Editing a minibinder against a Blautia BlaI/MecI/CopY regulator

The target is a BlaI/MecI/CopY family transcriptional regulator from Blautia, possibly a single domain of it.

Target sequence: MVRNAMSATEYYILNYLWSRETPGTFSEIMNYFNNEANKEWKKQTVNTFLTRLAQKGFLNIDKSGKRAIYIPAVTKQKYFENYAQQIVDDSYEGSLKNFVSAFTNVRKLTESEKEDLINYIKGLN

Starting minibinder, 70 residues: MSNKEIVDSLSKEEKKELYEIFVEYQEDDDEELKEAFEKGEVTEDLFLEFGEAEYEAALNYFLKKKKEKQ

The site on the target includes Phe26, Ser27, Lys43, Gln44, Asn47 and Thr51 in helices, Ile61 and Tyr70 in strands, and a positively charged loop carrying Lys63, Gly65, Lys66, Arg67 and Ala68. All structures here are computed, and each outcome is a prediction from the modelled interface rather than a measurement.

1. Changing binder Glu49 to Ser and Phe50 to Tyr is predicted to diminish binding sharply. In the starting design, both helix 4 residues rest against target Gln44; Glu49 also makes a backbone hydrogen bond with target Asn47, and Phe50 meets target Lys43. The mutant cannot be placed reliably, so its contacts offer no explanation.

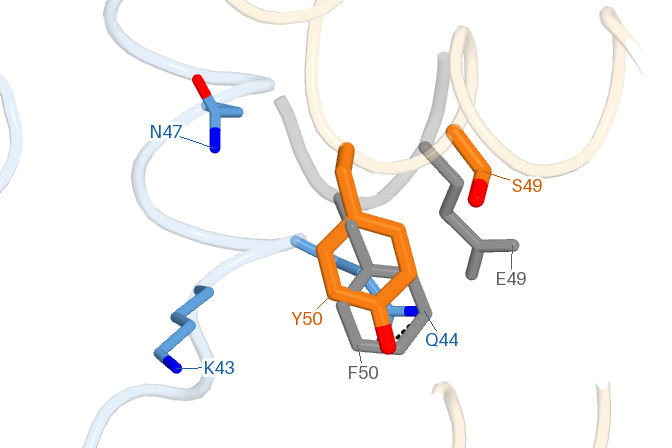
Binder Phe50 to Tyr and Glu49 to Ser, with old side chains gray, new ones orange, and target Lys43, Gln44 and Asn47 blue. Throughout, dashed lines are the polar contacts of just the one model drawn; the text follows the consensus of the predictions, so the two can differ.

2. With Asp29 to Glu and Glu52 to Asp, the binder comes out far behind the start in the prediction. Its loop residue Asp29 only grazes target Lys43, whereas Glu52 in helix 5 hydrogen-bonds to target Thr51 and makes a backbone bond with Asn47. Shortening the more engaged residue may be the greater cost, but no dependable complex emerges to support this.

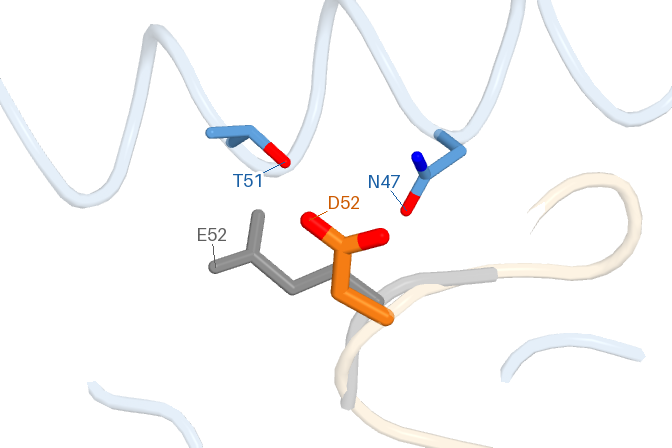
Binder Glu52 to Asp beside target Asn47 and Thr51.

3. Binder edits Gln26 to Val, Asp30 to Trp and Glu56 to Trp greatly diminish predicted binding. Originally, Gln26 lies against target Phe26 and hydrogen-bonds to Lys43, Asp30 touches that same lysine, and Glu56 forms a salt bridge with target Lys63. Hydrophobic replacements plausibly suit these lysines poorly, though the mutant's placement is uncertain.

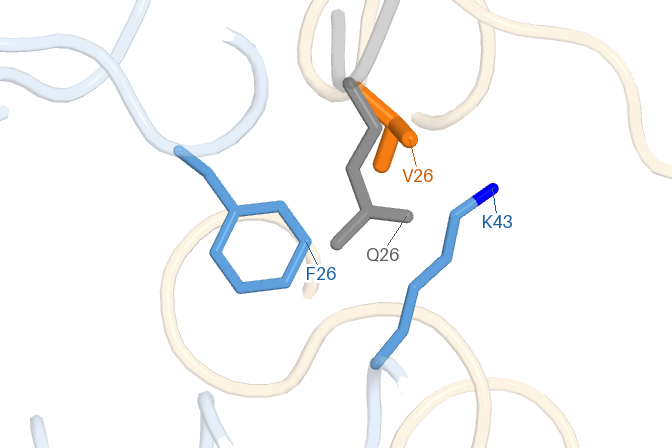
Binder Gln26 to Val with target Phe26 and Lys43.

4. The mutant with Asp28 to Thr, Leu48 to Ala and Glu56 to Gly falls far behind in the prediction. It gives up the acids that pair with target Lys43 and Lys63, and trims Leu48, which has a backbone bond with target Asn47. Glycine may also loosen helix 5. Without a reliable bound arrangement, these possible causes remain unresolved.

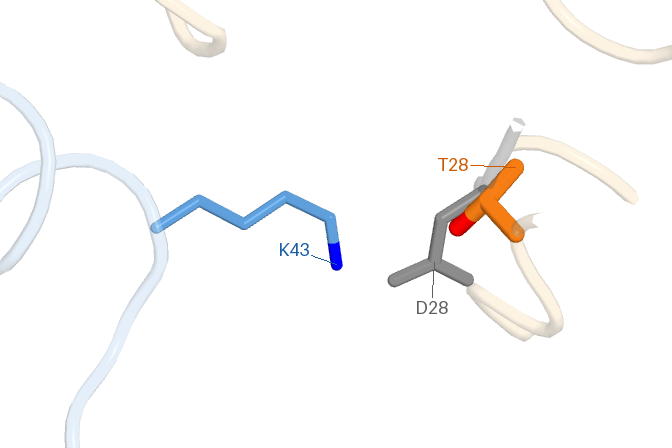
Binder Asp28 to Thr next to target Lys43.

5. Changing binder Tyr25 to Met, Gln26 to Leu and Phe50 to Tyr is predicted to diminish binding severely. The original residues contact target Lys66, Phe26, Lys43 and Gln44, but the mutant finds no trustworthy position. It shares Tyr50 with mutant 1, suggesting that an added hydroxyl fits badly there, although neither mutant isolates it.

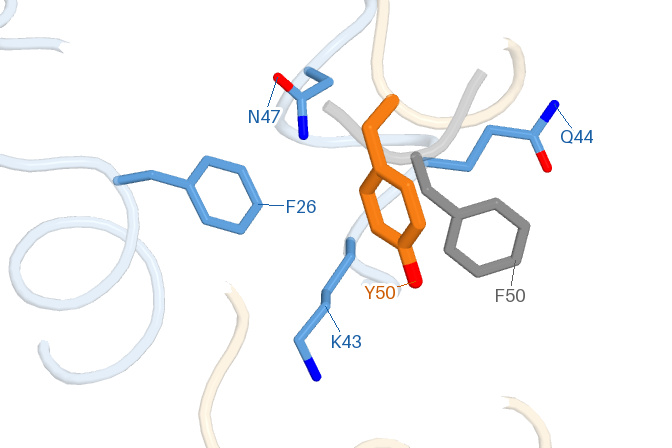
Binder Phe50 to Tyr among target Phe26, Lys43, Gln44 and Asn47.

6. Together, binder Tyr25 to Ala, Gln26 to Leu and Glu49 to Ser are predicted to boost binding. Leu26 drops the hydrogen bond to target Lys43 but stays against target Phe26, a reasonable hydrophobic match. Ala25 only brushes the target loop, and Ser49 keeps the backbone bond with target Asn47. In helix 5, binder Ala53, Glu54 and Ala57 gain packing against target Ile61, Tyr70 and Lys63, respectively, which may outweigh the losses. All three edits carry forward as the best design so far.

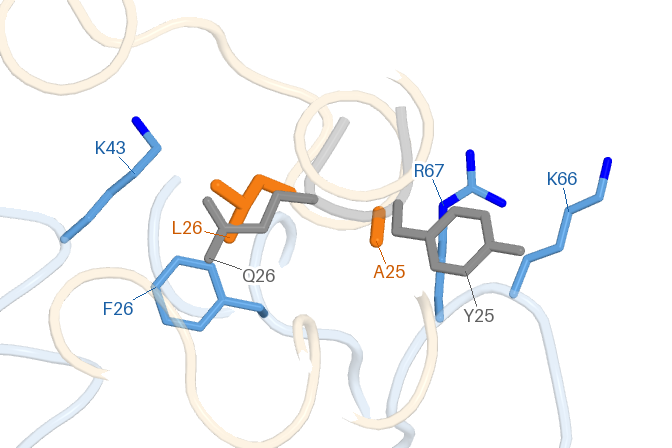
Binder Gln26 to Leu and Tyr25 to Ala near target Phe26, Lys43, Lys66 and Arg67.

7. Leu26 to Tyr, Glu52 to Ser and Ala53 to Leu put the binder far behind the best design so far in the prediction. Tyr26 adds contact with target Lys43, Leu53 reaches target Asn47 and Leu50 while leaving Lys63, and Ser52 lacks the bond to target Thr51. Elsewhere, contacts with target Arg67, Lys43 and Gln44 disappear. The larger side chains may be shifting how the binder sits.

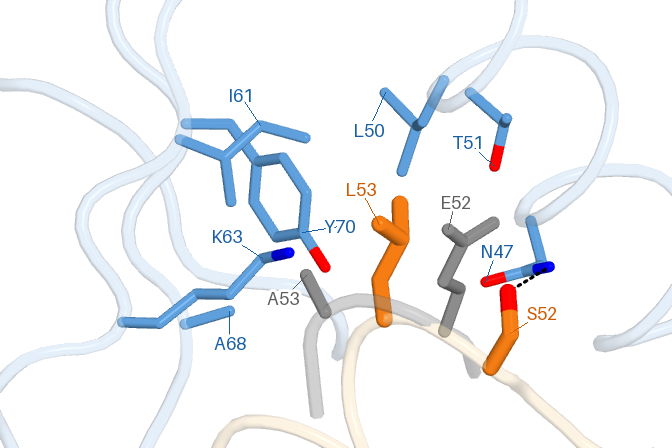
Binder Ala53 to Leu and Glu52 to Ser amid target Asn47, Leu50, Thr51, Ile61, Lys63 and Tyr70.

8. Predicted binding diminishes with binder Ser49 to Val, Glu52 to Val and Glu54 to Asp. Glu54 lies against target Phe26 and Tyr70 and hydrogen-bonds to the tyrosine; the shorter Asp54 turns to target Ala68 instead. Val49 loses the backbone bond with target Asn47, and Val52 the bond to target Thr51. Both reduced reach and valine's poor fit in helices could contribute.

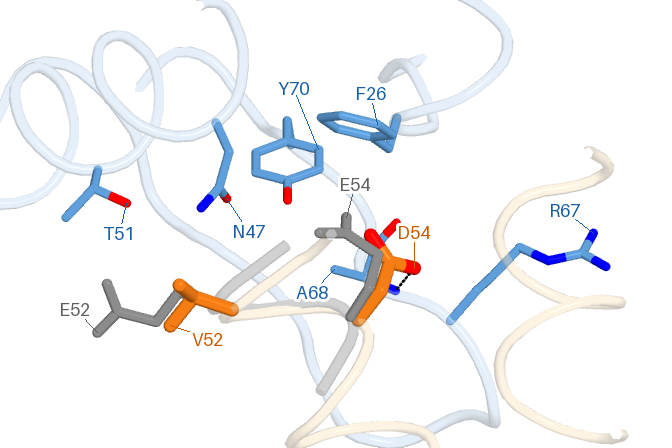
Binder Glu54 to Asp and Glu52 to Val with target Phe26, Asn47, Thr51, Ala68 and Tyr70.

9. The mutant with Leu48 to Lys and Ser49 to Glu comes out ahead in the prediction. Both binder positions keep their backbone bonds with target Asn47, and the restored Glu49 again leans on target Gln44, although binder Glu52 loses its bond to target Thr51. The recovered packing may help; Lys48 shows no new contact. This becomes the best design so far.

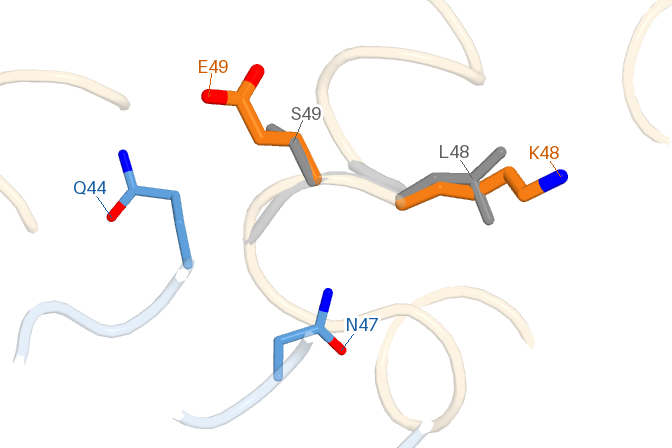
Binder Ser49 to Glu and Leu48 to Lys beside target Gln44 and Asn47.

10. Binder Glu52 to Leu with Glu54 to Asp is predicted to diminish binding greatly. Asp54 again trades target Phe26 and Tyr70 for Ala68. Binder positions 49 and 52 both lose their backbone bonds with target Asn47, and binder Phe50 leaves target Gln44. The repeated switch suggests that position 54 needs glutamate's length, though Leu52 may share the cost.

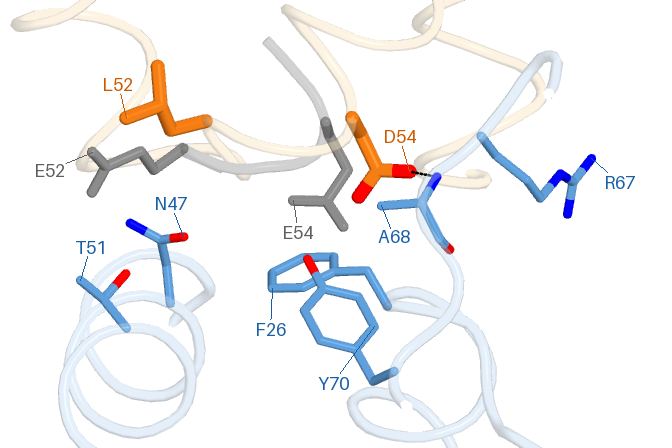
Binder Glu54 to Asp and Glu52 to Leu with target Phe26, Asn47, Ala68 and Tyr70.

11. With Glu32 to Ala, Glu56 to Ala and Tyr61 to Glu, the binder comes out behind in the prediction. Ala32 cannot keep the hydrogen bond to target Gln44, and Ala56 forfeits the salt bridge with target Lys63. Glu61 still touches target Lys66, as the tyrosine does. The missing polar contacts are a likely explanation.

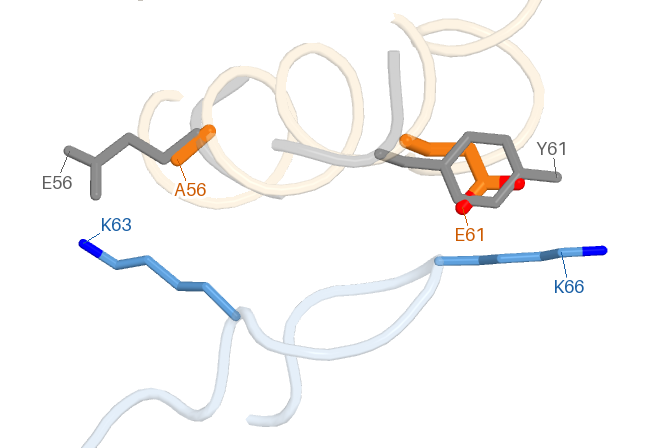
Binder Glu56 to Ala and Tyr61 to Glu near target Lys63 and Lys66.

12. Changing binder Phe22 to Leu and Glu27 to Gln sharply diminishes predicted binding. Neutral Gln27 loses the salt bridge with target Arg67 and hydrogen-bonds to target Asn31, while binder Glu49 and Glu52 lose their backbone bonds with target Asn47. Position 22 has no consistent target contact either way, so any effect there is probably indirect, perhaps through the binder's fold.

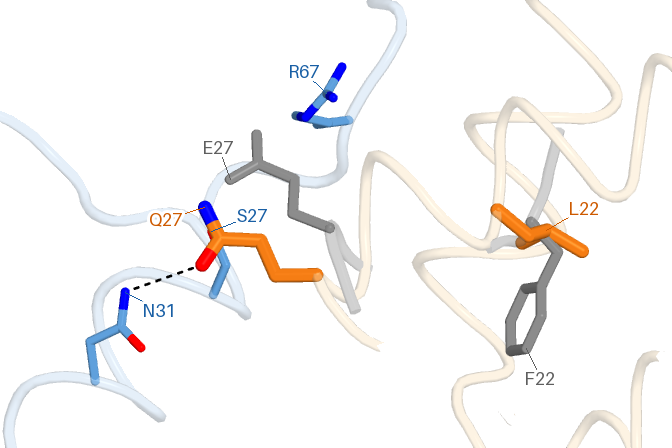
Binder Glu27 to Gln and Phe22 to Leu with target Ser27, Asn31 and Arg67.

13. Glu52 to Asn, Glu54 to Ile and Tyr61 to Trp leave the binder far behind in the prediction. The original residues engage target Asn47, the Phe26 and Tyr70 pair, and Lys66, respectively. An isoleucine side chain cannot hydrogen-bond to that tyrosine, which may matter, but the modelled complex is too uncertain to read.

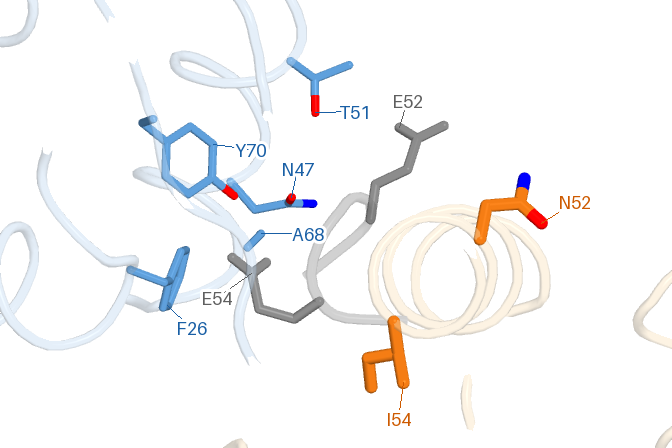
Binder Glu54 to Ile and Glu52 to Asn, overlaid on the earlier design's pose, with target Phe26, Asn47, Thr51, Ala68 and Tyr70.

14. Binder Asp30 to Ser and Glu56 to Asn are predicted to diminish binding by a wide margin. In the best design so far, these acids form salt bridges with target Lys43 and Lys63, respectively. Ser30 makes no lasting contact and Asn56 only skims its lysine. With no other contacts changing, lost charge pairing is the simplest inference.

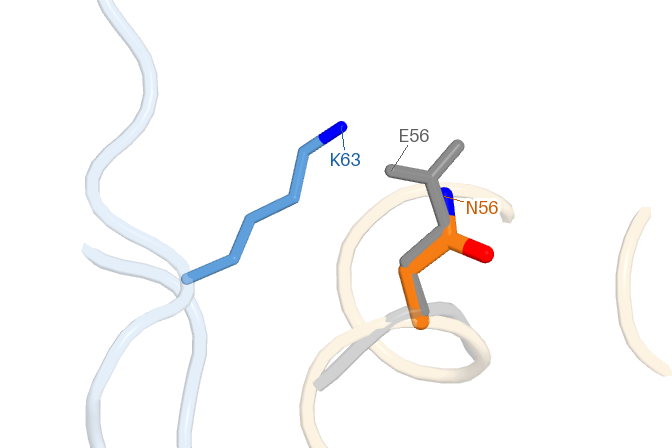
Binder Glu56 to Asn beside target Lys63.

15. Changing binder Glu27 to Gly and Ala57 to Ser boosts predicted binding. Ser57 keeps alanine's contacts with target Lys63 and Arg67, adds Ala68, and hydrogen-bonds to the target backbone at Gly65, Lys66 and Arg67. A small hydroxyl side chain seems well suited to this loop. Gly27 gives up the salt bridge with target Arg67, but binder Glu24 takes it over, and binder Ile21 meets target Lys66. Binder Asp30 loses its bridge to target Lys43. Both edits enter the best design so far.

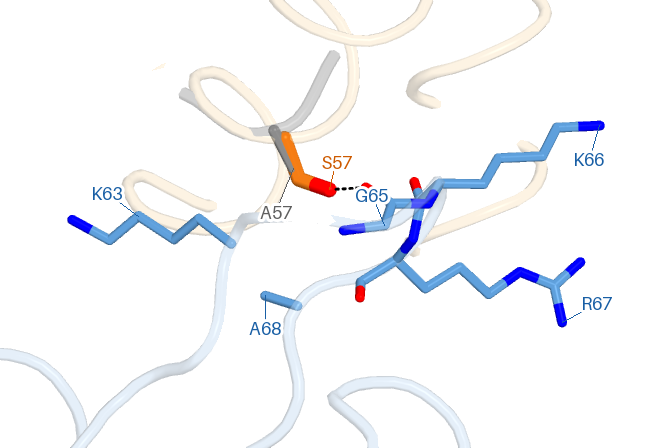
Binder Ala57 to Ser with target Lys63, Gly65, Lys66, Arg67 and Ala68.

16. The mutant with Ala25 to Phe, Lys48 to Leu and Glu49 to Thr comes out far behind in the prediction. Binder positions 48 and 49 keep their contacts. Phe25 now presses against target Lys66, while binder Ile21 loses that lysine and binder Glu24 loses its bridge to target Arg67. The ring may crowd its neighbours away from the loop, and new salt bridges elsewhere apparently do not compensate.

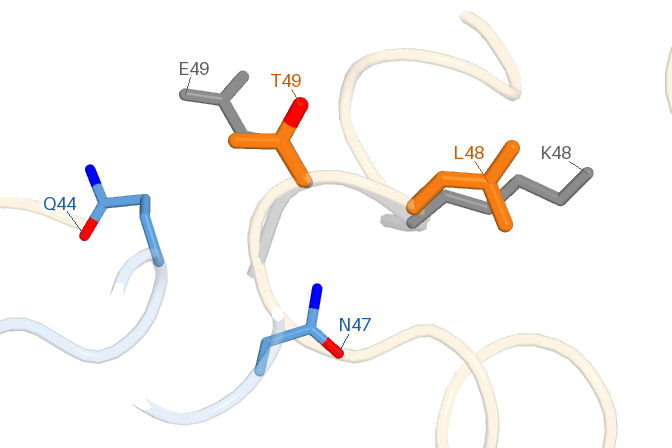
Binder Glu49 to Thr and Lys48 to Leu near target Gln44 and Asn47.

17. Binder Glu24 to Asp and Glu52 to Ser leave predicted binding essentially unchanged. Asp24 still pairs with target Lys66 and Arg67, so charge seems to matter more than length there. Ser52 retains the backbone bond with target Asn47, which hints that the other edits account for mutant 7. Neither edit is kept.

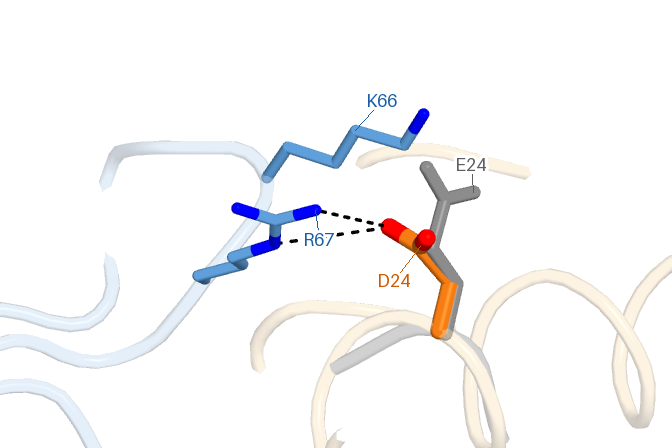
Binder Glu24 to Asp with target Lys66 and Arg67.

18. Predicted binding diminishes steeply with binder Ala25 to Phe and Ser57 to Ala. Lacking the hydroxyl, Ala57 loses the hydrogen bonds to the target loop and hardly reaches it. Phe25 again contacts target Lys66, with the same losses at binder Ile21 and Glu24 as in mutant 16. Either edit, or both, could be responsible.

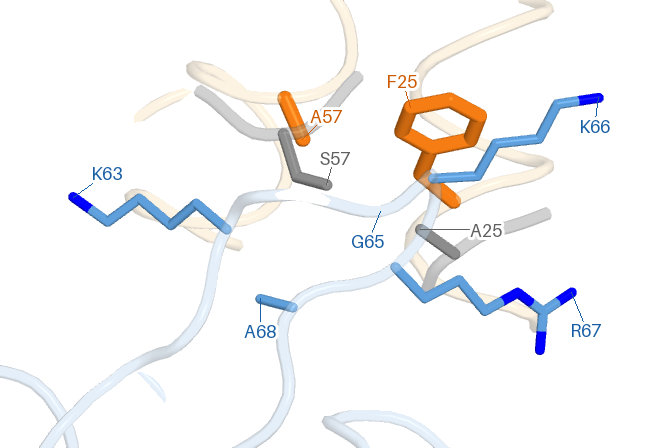
Binder Ser57 to Ala and Ala25 to Phe with target Lys63, Gly65, Lys66, Arg67 and Ala68.

19. With Asp29 to Glu and Glu49 to Gln, the binder comes out about level in the prediction. Glu29 has no persistent target contact. Gln49 keeps the backbone bond with target Asn47 but leaves Gln44, while binder Asp30 regains its bridge to target Lys43, perhaps offsetting that loss. These edits are not carried forward.

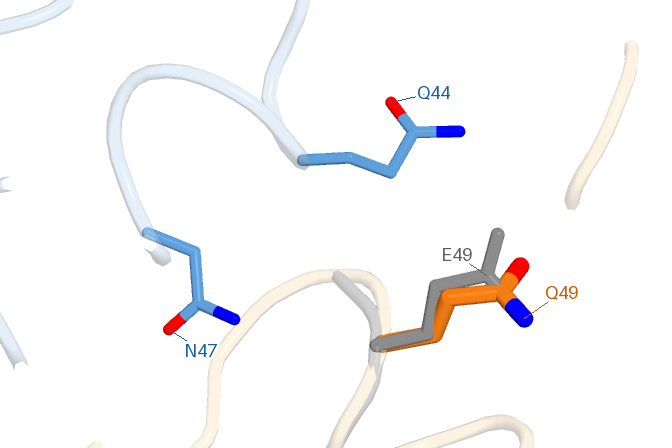
Binder Glu49 to Gln beside target Gln44 and Asn47.

The overall best is mutant 15, which comes out far ahead of the start in the prediction and has a confidently modelled interface. It carries Tyr25 to Ala, Gln26 to Leu, Glu27 to Gly, Leu48 to Lys and Ala57 to Ser.

Final sequence: MSNKEIVDSLSKEEKKELYEIFVEALGDDDEELKEAFEKGEVTEDLFKEFGEAEYESALNYFLKKKKEKQ

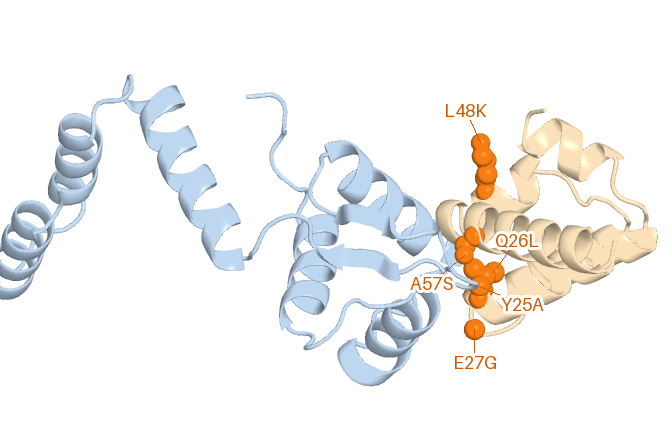
The whole final complex, with the target pale blue, the binder pale orange and side chains that differ from the start as orange spheres.

Since every mutant combines edits, what this target wants at each position is an inference. The predictions favor acids facing its basic residues: binder Glu24 or Asp24 at target Lys66 and Arg67, binder Asp28 at target Lys43, and binder Glu56 at target Lys63. Along the target loop, they favor binder Ser57 for hydrogen bonds to the backbone, Ile21 and Tyr61 for packing, and a small residue at position 25.

On the target's nonpolar surface, the predictions favor binder Leu26 against target Phe26, a compact binder Ala53 against target Ile61, and binder Glu54 long enough to bond with target Tyr70. Binder Phe50 covers target Lys43 and Gln44. Binder positions 48, 49 and 52 hold target Asn47 through backbone bonds, with Lys48, Glu or Gln at 49, and Glu or Ser at 52 all compatible.

The predictions disfavor binder combinations that include Phe25, Tyr50, added bulk at 26 and 53, Asp or Ile at 54, or loss of the acid at 56, as well as those that break the backbone bonds with target Asn47.